Student: The target is a PcfJ domain-containing protein from Mannheimia haemolytica, with this sequence: MMRLTKHFYLLSTSWSSPIDICYINEIEFQPLTTGQMLFDEGQRMRHCIFTYIDICSEGRYLAFSVKIANESATLGLIKHRGNWKIEQFRYACNIAVCEPMILAAAQKLCKLLNKQSALPQN

The starting binder is a nanobody, numbered sequentially along its chain: QVQLQESGGGLVQAGGSLRLSCAASGSTISDYNLGWYRQAPGKLRELVAAISRYGITFYADSVKGRFTISRDNAKNTVYLQMNSLKAEDTAVYYCNADYLSPGRHEDYWGQGTQVTVSS

Computed backbone of the complex, before any changes:
């Protein structure tokens, strides 16, 4: 009972993303905004991103499902002192994304998020 | 710094059971997310099971209902109980400890233990 209740609560937890699905250099960045989305990403990509649900719900981490032509990756951004930074960027099975053009797209996403954070919000 | 040491691997017949242990030293694991990964010959390393620092568990679909991850913080140890073993479970199994906070990410791996399931 308690474990099932905890599991259900975490999967149903949601948080907002400052940005919706976007495309940078023809790379799709889909924000993952629920515990269920993180769980499903971990299943599909064979990694443990769902263990970060709590830091995501606190607004300190934001994960994206990333599509790059025929590949998929997971991007994790961490908020440190008010600024988003790339924390991890991995293909399936935790293989690091190293391609300069793809990394540049992720950096551009960080700049968009940091620019939006500097604006007044209602 | 955390050092991780796996034990409990070996040869087992299909349908059998094994219990893997991973003893940690150098620091307590209570604040760490813990996991078991496996790598078969010619394949990429994949997550098998994970348990968060709050005790929330995850299992890959291929092992659900057969494997159970648990942690014993008093013994600084994480376990993987593997039941109803199949040939497809043959792999080197690795223990992982992960800690993420703003400005710090610690990720530790054991050396691995071989599990071989004979038909």
């Amino acid at each position: 009972m308690m474990r099932l209740t905890k599991h259900f609560y975490l999967l149903s937890t949601s948080w907002s993303s400052p940005i919706d699905i976007c495309y940078i250099n023809e790379i799709e960045f889909q924000p993952l905004t629920t515990g269920q989305m993180l769980f499903d990403e971990g299943q599909r990509m064979r990694h443990c991103i769902f263990t970060y649900i709590d830091i995501c719900s606190e607004g300190r981490y934001l994960a994206f499902s990333v599509k790059i032509a025929n590949e998929s990756a997971t991007l994790g951004l961490i908020k440190h002192r008010g600024n988003w930074k790339i924390e991890q960027f991995r293909y399936a099975c935790n293989i690091a994304v190293c391609e300069p053009m793809i990394l540049a797209a992720a950096q551009k996403l960080c700049k968009l998020l940091n620019k939006q954070s500097a604006l007044p919000q209602n | 710094q955390v050092q991780l040491q796996e034990s409990g691997g070996g040869l087992v017949q299909a349908g059998g059971s094994l219990r893997l242990s991973c003893a940690a030293s150098g620091s307590t694991i209570s604040d760490y997310n813990l996991g078991w990964y496996r790598q078969a010959p010619g394949k990429l390393r994949e997550l098998v099971a994970a348990i968060s620092r709050y005790g929330i568990t995850f299992y890959a679909d291929s092992v659900k209902g057969r494997f159970t991850i648990s942690r014993d913080n008093a013994k600084n140890t994480v376990y993987l109980q593997m039941n109803s073993l199949k040939a497809e479970d043959t792999a080197v199994y690795y223990c992982n400890a992960d800690y993420l906070s703003p400005g710090r990410h610690e990720d530790y791996w054991g050396q691995g233990t071989q599990v071989t399931v004979s038909s």

Where do they meet?

Tutor: The binder's CDR2 lies against a largely helical surface that includes target L10, F39, F50 and D54. CDR3 reaches target Y52, R60 and the strand residues Y61, I78 and E87, while the framework touches target R46 and I95. Every structure and effect here comes from a computed prediction of the interface, not from a measurement.

Student: A to N at position 50 with L to I at position 100: keep or toss?

Tutor: Toss; predicted binding worsens. Binder A50 rests on target F50, and binder L100 nestles among target Y52, Y61, I78 and E87. The variant has no reliable placement. A polar amide may suit the ring poorly, or isoleucine may branch too early to fit.

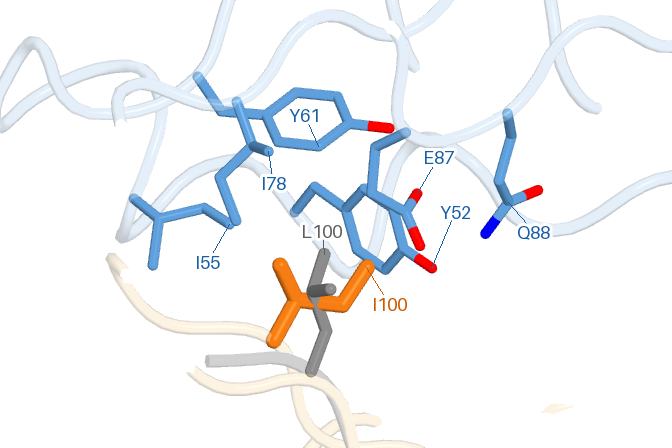
L to I at binder position 100 near target Y52, Y61 and I78, with the old side chain gray, the new one orange and target residues blue. The close-ups each come from a single predicted structure, whose polar contacts are dashed; the discussion ignores those that don't recur across predictions.

Student: What does G to T at position 55, with I to L at position 56, do to predicted affinity?

Tutor: Raises it, by prediction, so both carry forward into the running best. Binder I56 lay against target K6 and L10, whereas leucine reaches H7, L10, L11 and F50. Binder T55 grazes target R3, where glycine had no steady partner. Better hydrophobic packing may outweigh the loss of binder Y54's hydrogen bond to target D54 and binder E46's packing on target R46, though neither replacement is isolated.

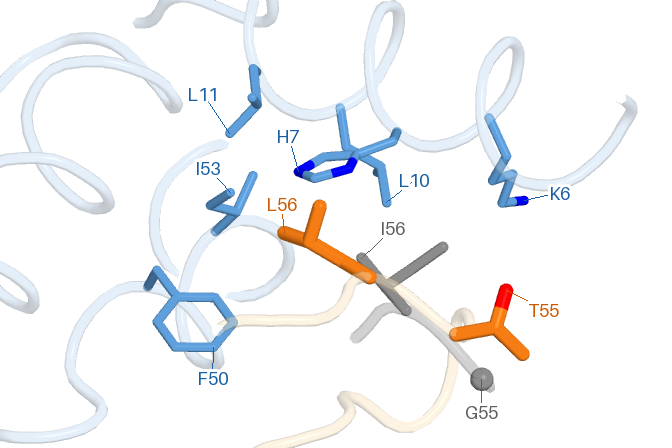
I to L at binder position 56 and G to T at 55, near target H7, L10, L11 and F50.

Student: How does H to R at position 105 stack up against the running best?

Tutor: Roughly level in predicted binding, so histidine stays. It hydrogen-bonds to target Y52 and E87. Arginine keeps the Y52 bond and forms a salt bridge with E87, and binder E46 regains target R46. One good polar contact may simply be standing in for another.

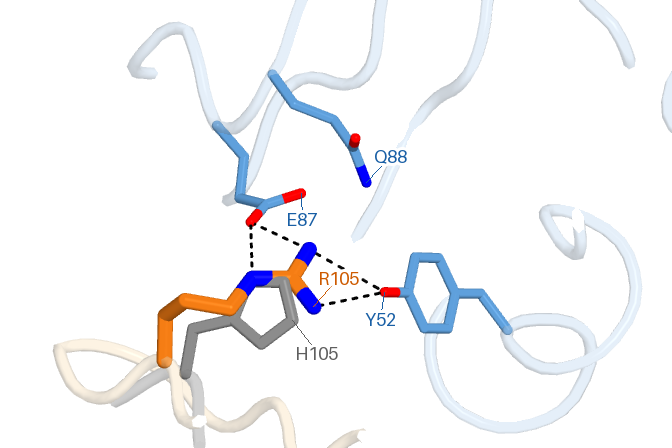
H to R at binder position 105, near target Y52, E87 and Q88.

Student: What verdict would you give N to R at position 33, R to I at 53, F to I at 58 and P to V at 102?

Tutor: Very unfavourable; predicted binding drops sharply. The model cannot settle this variant on the target. In the running best, binder N33 hydrogen-bonds to the backbone of target T51, R53 brushes target D54, F58 covers target F39, G42, Q43 and F50, and P102 leans on target R60. Any of these replacements could be responsible.

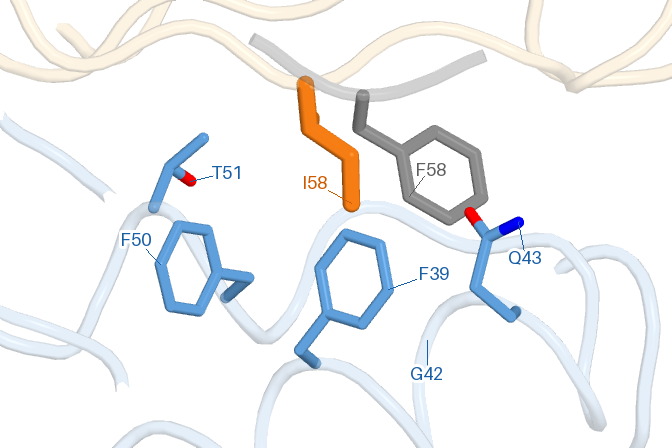
F to I at binder position 58, near target F39, G42, Q43 and F50.

Student: Is weaker binding predicted with T to H at position 57 and L to K at 100?

Tutor: Yes, much weaker binding is predicted, with no dependable arrangement. Binder T57 only skims target H7, F39 and F50, but L100 sits in a mostly hydrophobic pocket that includes target I55 and I78. Burying a charge there is probably costly, even near target E87, although the histidine could contribute.

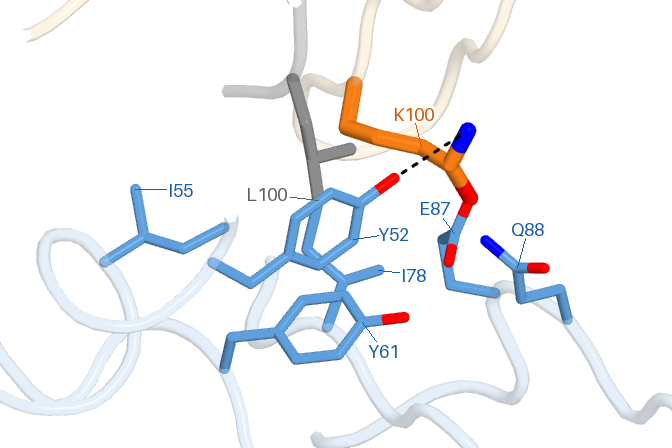
L to K at binder position 100, near target Y52, I55, Y61, I78 and E87.

Student: Do Y to F at position 54, T to K at 57, Y to F at 59 and P to F at 102 render the binder less effective?

Tutor: Yes, far less effective in the prediction, and its placement becomes uncertain. Binder Y54 lies against target D54, and Y59 bonds to target Q43 through backbone, so neither contact obviously needs a hydroxyl. Charge at the lightly engaged position 57, or a ring replacing the proline beside target R60, may matter more.

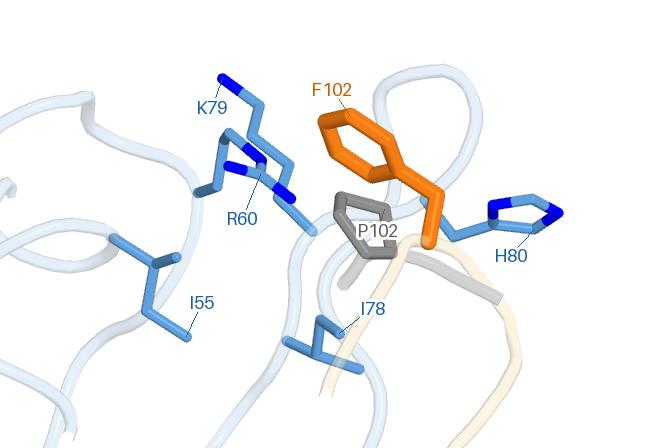
P to F at binder position 102, near target R60, I78 and H80.

Student: N to L at position 33, alone: keep or toss?

Tutor: Toss; predicted binding worsens greatly, and no convincing complex emerges. Asparagine both touches target T51 and hydrogen-bonds to its backbone. Leucine cannot make that bond, and its bulkier, nonpolar tip may crowd the spot.

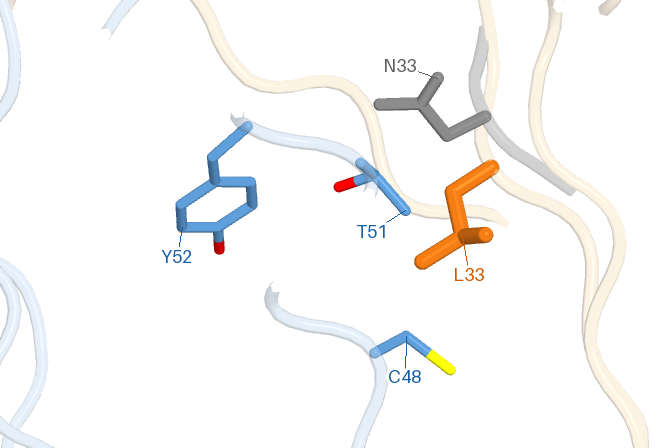
N to L at binder position 33, near target C48, T51 and Y52.

Student: What does A to W at position 50, with T to K at 55, do to predicted affinity?

Tutor: Reduces it heavily, the model predicts, leaving the binding mode unresolved. Binder A50 already touches target F50, so tryptophan probably lacks room. Lysine also brings positive charge where threonine grazed target R3, a possible source of repulsion.

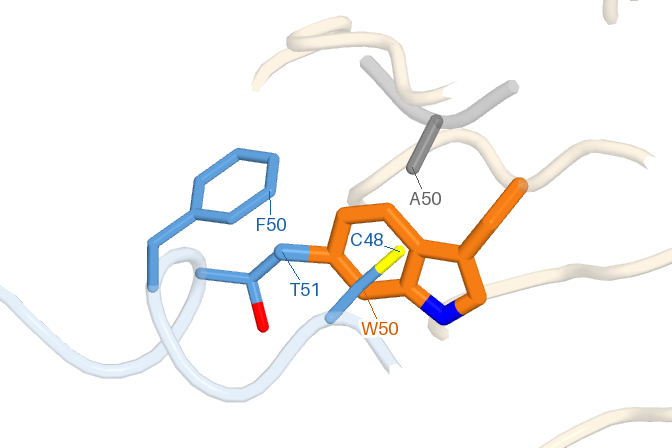
A to W at binder position 50, near target C48, F50 and T51.

Student: How does T to M at position 57 stack up?

Tutor: About even in predicted binding, so threonine stays. Methionine still only skims target H7 and F39 and loses the faint touch on F50, while binder E46 picks up target R46. The extra length seems to find nothing to fill.

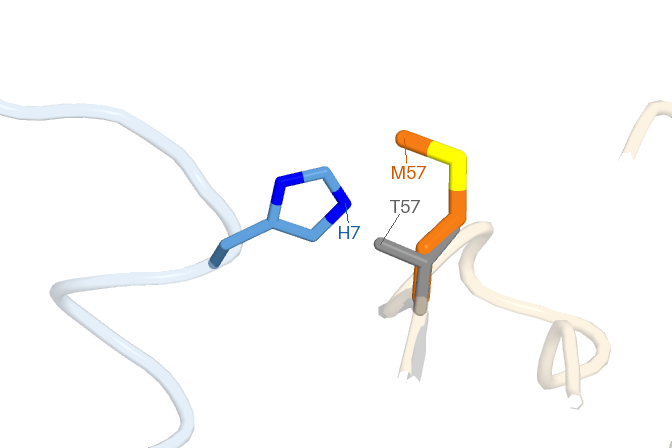
T to M at binder position 57, near target H7.

Student: Your verdict on N to D at position 33 with T to R at 55?

Tutor: Strongly unfavourable; computed binding falls, with no trustworthy fit. Aspartate cannot donate a hydrogen bond as asparagine can, and it sets a charge against target T51. Arginine may be repelled by target R3. The two effects cannot be separated.

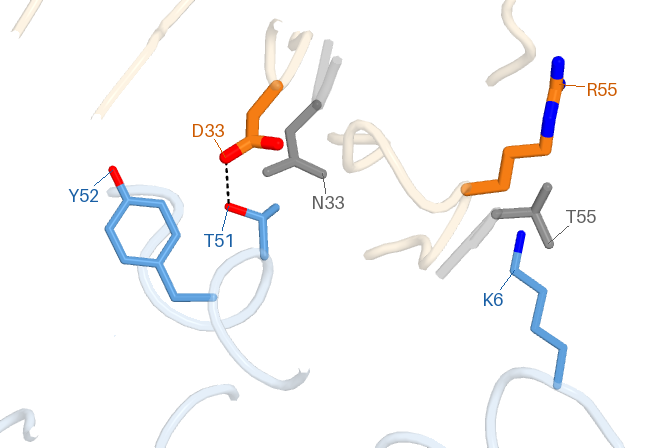
N to D at binder position 33 and T to R at 55, near target K6, T51 and Y52.

Student: Would one predict weaker binding from R to P at position 53, F to Y at 58, D to Q at 98 and L to A at 100?

Tutor: Yes, far weaker binding is predicted, and the model finds no firm placement. Proline could distort CDR2, and tyrosine adds a hydroxyl to the patch around target F39. Glutamine may upset binder D98's hydrogen bond to target Y52, while alanine would leave L100's pocket largely empty. All are plausible causes.

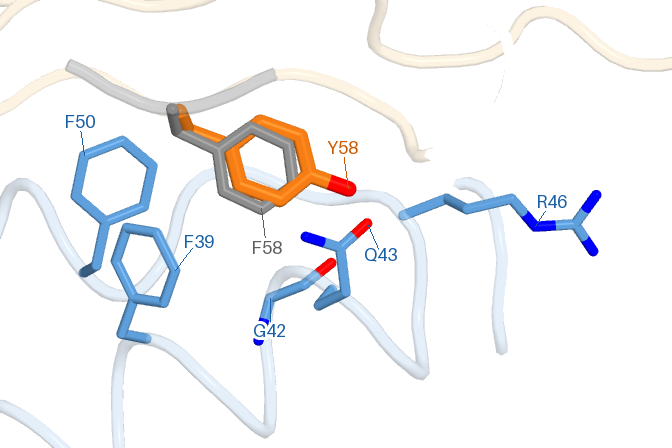
F to Y at binder position 58, laid onto the earlier design's pose, near target F39, Q43 and F50.

Student: Do L to D at position 56 and F to D at 58 make the binder less effective?

Tutor: Yes, predicted binding is much poorer, with no stable orientation identified. Between them, the original side chains cover target L10, L11, F39 and F50. Short, charged aspartates would probably give up that packing and be costly to pull out of water.

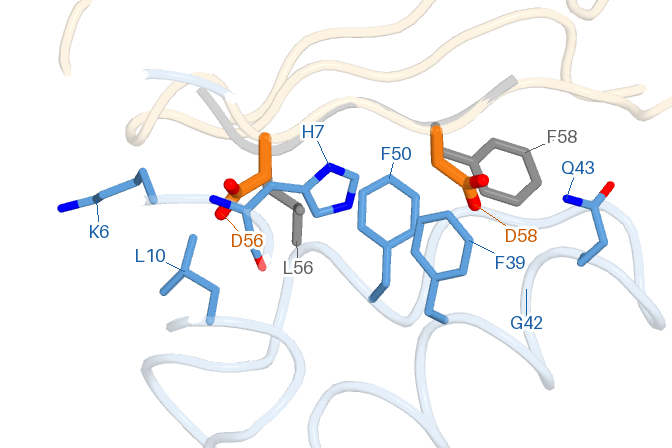
L to D at binder position 56 and F to D at 58, laid onto the earlier design's pose, near target L10, F39 and F50.

Student: H to Q at position 105: keep or toss?

Tutor: Toss; predicted binding falls steeply, and the complex is poorly defined. Histidine bonds to target Y52 and E87, and arginine served equally well. Glutamine can hydrogen-bond too, so perhaps the site prefers a flat group able to carry positive charge.

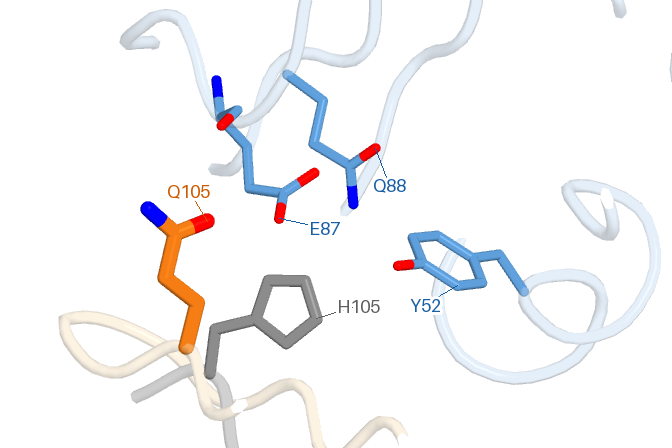
H to Q at binder position 105, near target Y52, E87 and Q88.

Student: What does P to K at position 102 do to predicted affinity?

Tutor: Lowers it greatly in the prediction, with no clear docking position. Proline lies against target R60 and restrains CDR3. Lysine may loosen the loop and repel that arginine. Valine and phenylalanine also appeared in variants predicted to be much weaker, which fits a role for loop shape, though they came with other replacements.

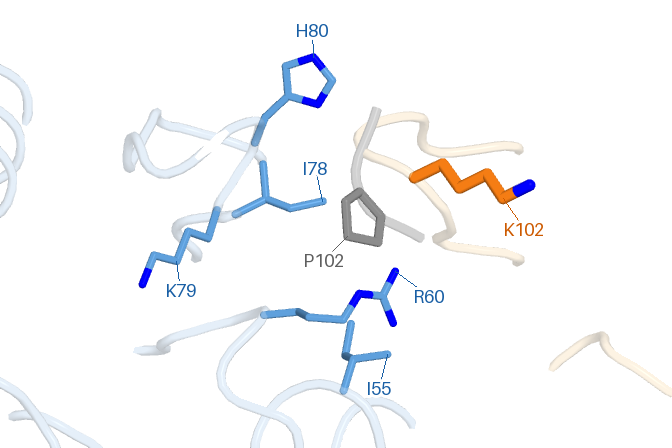
P to K at binder position 102, near target R60, K79 and H80.

Student: How do R to K at position 53, F to L at 58, H to R at 105 and E to Y at 106 stack up?

Tutor: Far ahead in predicted binding, so all four enter the running best. Binder K53 forms a salt bridge with target D54, which arginine only brushed. L58 covers the same target residues as phenylalanine. R105 pairs with target E87, bonds to Y52 and lies against Q88. Position 106 has no steady contact before or after.

Elsewhere, binder Y54 regains its hydrogen bond to target D54 and T55 gains a backbone bond with target H7, while binder L47 leaves target C48 and L56 leaves target L10. The arginine alone was neutral, so the gain presumably needs some of the other replacements, but none can be singled out.

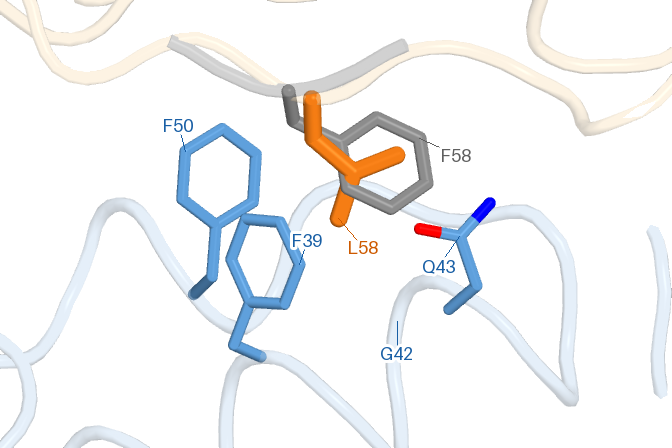
F to L at binder position 58, near target F39, G42, Q43 and F50.

Student: And your verdict on N to G at position 33?

Tutor: Favourable; predicted binding goes up, and glycine is kept. It gives up the hydrogen bond to target T51 and hardly touches that residue. Binder L56 gains target F39, while binder D61 loses a bond to target Q43. These contacts don't fully explain the gain. Since leucine, arginine and aspartate all appeared in variants predicted to be much weaker, room may matter more here than the bond.

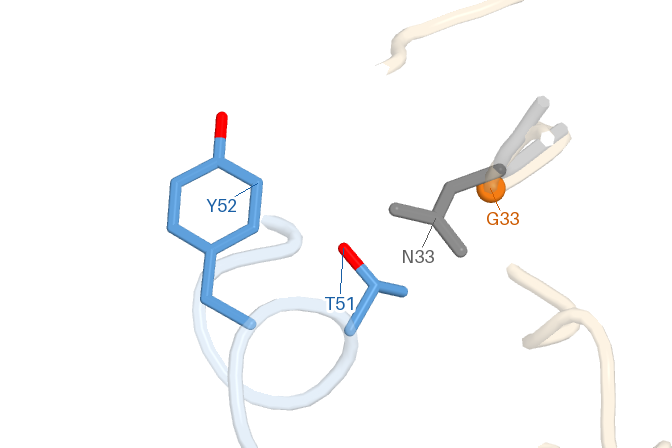
N to G at binder position 33, near target T51 and Y52.

Student: Which design is best overall?

Tutor: That last variant, which has a confidently modelled interface and far better predicted binding than the start: QVQLQESGGGLVQAGGSLRLSCAASGSTISDYGLGWYRQAPGKLRELVAAISKYTLTLYADSVKGRFTISRDNAKNTVYLQMNSLKAEDTAVYYCNADYLSPGRRYDYWGQGTQVTVSS

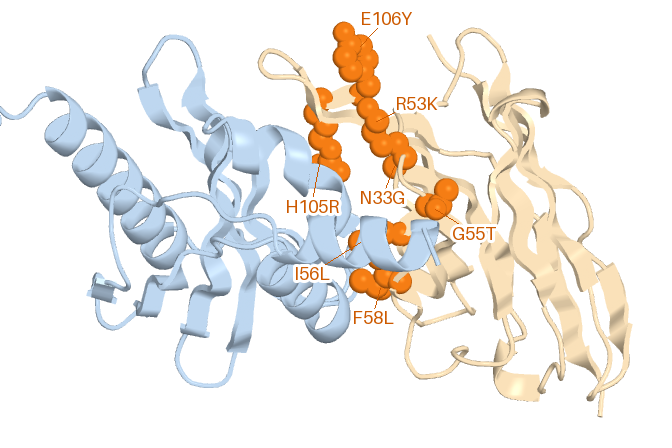
The whole final complex, with the target pale blue, the binder pale orange and side chains that differ from the start as orange spheres.

Student: So what does this target want from a binder?

Tutor: The predictions favor hydrophobic anchors: leucines at binder positions 56 and 58 over the patch around target F39 and F50, and leucine at 100 among target Y52, I55, Y61 and I78. Around them, the best design has polar partners: binder Y54 for target D54, T55 for target H7, D98 for target Y52 and R105 for target E87. Histidine also serves at 105. K53 belongs to the favored combination, though its salt bridge is not evident in the final model.

The predictions also favor glycine at binder position 33, alanine at 50 and proline at 102. They argue directly against leucine at 33, lysine at 102 and glutamine at 105. Less certainly, because those replacements came in groups, they argue against charge at the anchors, bulk at 50 and positive charge at 55.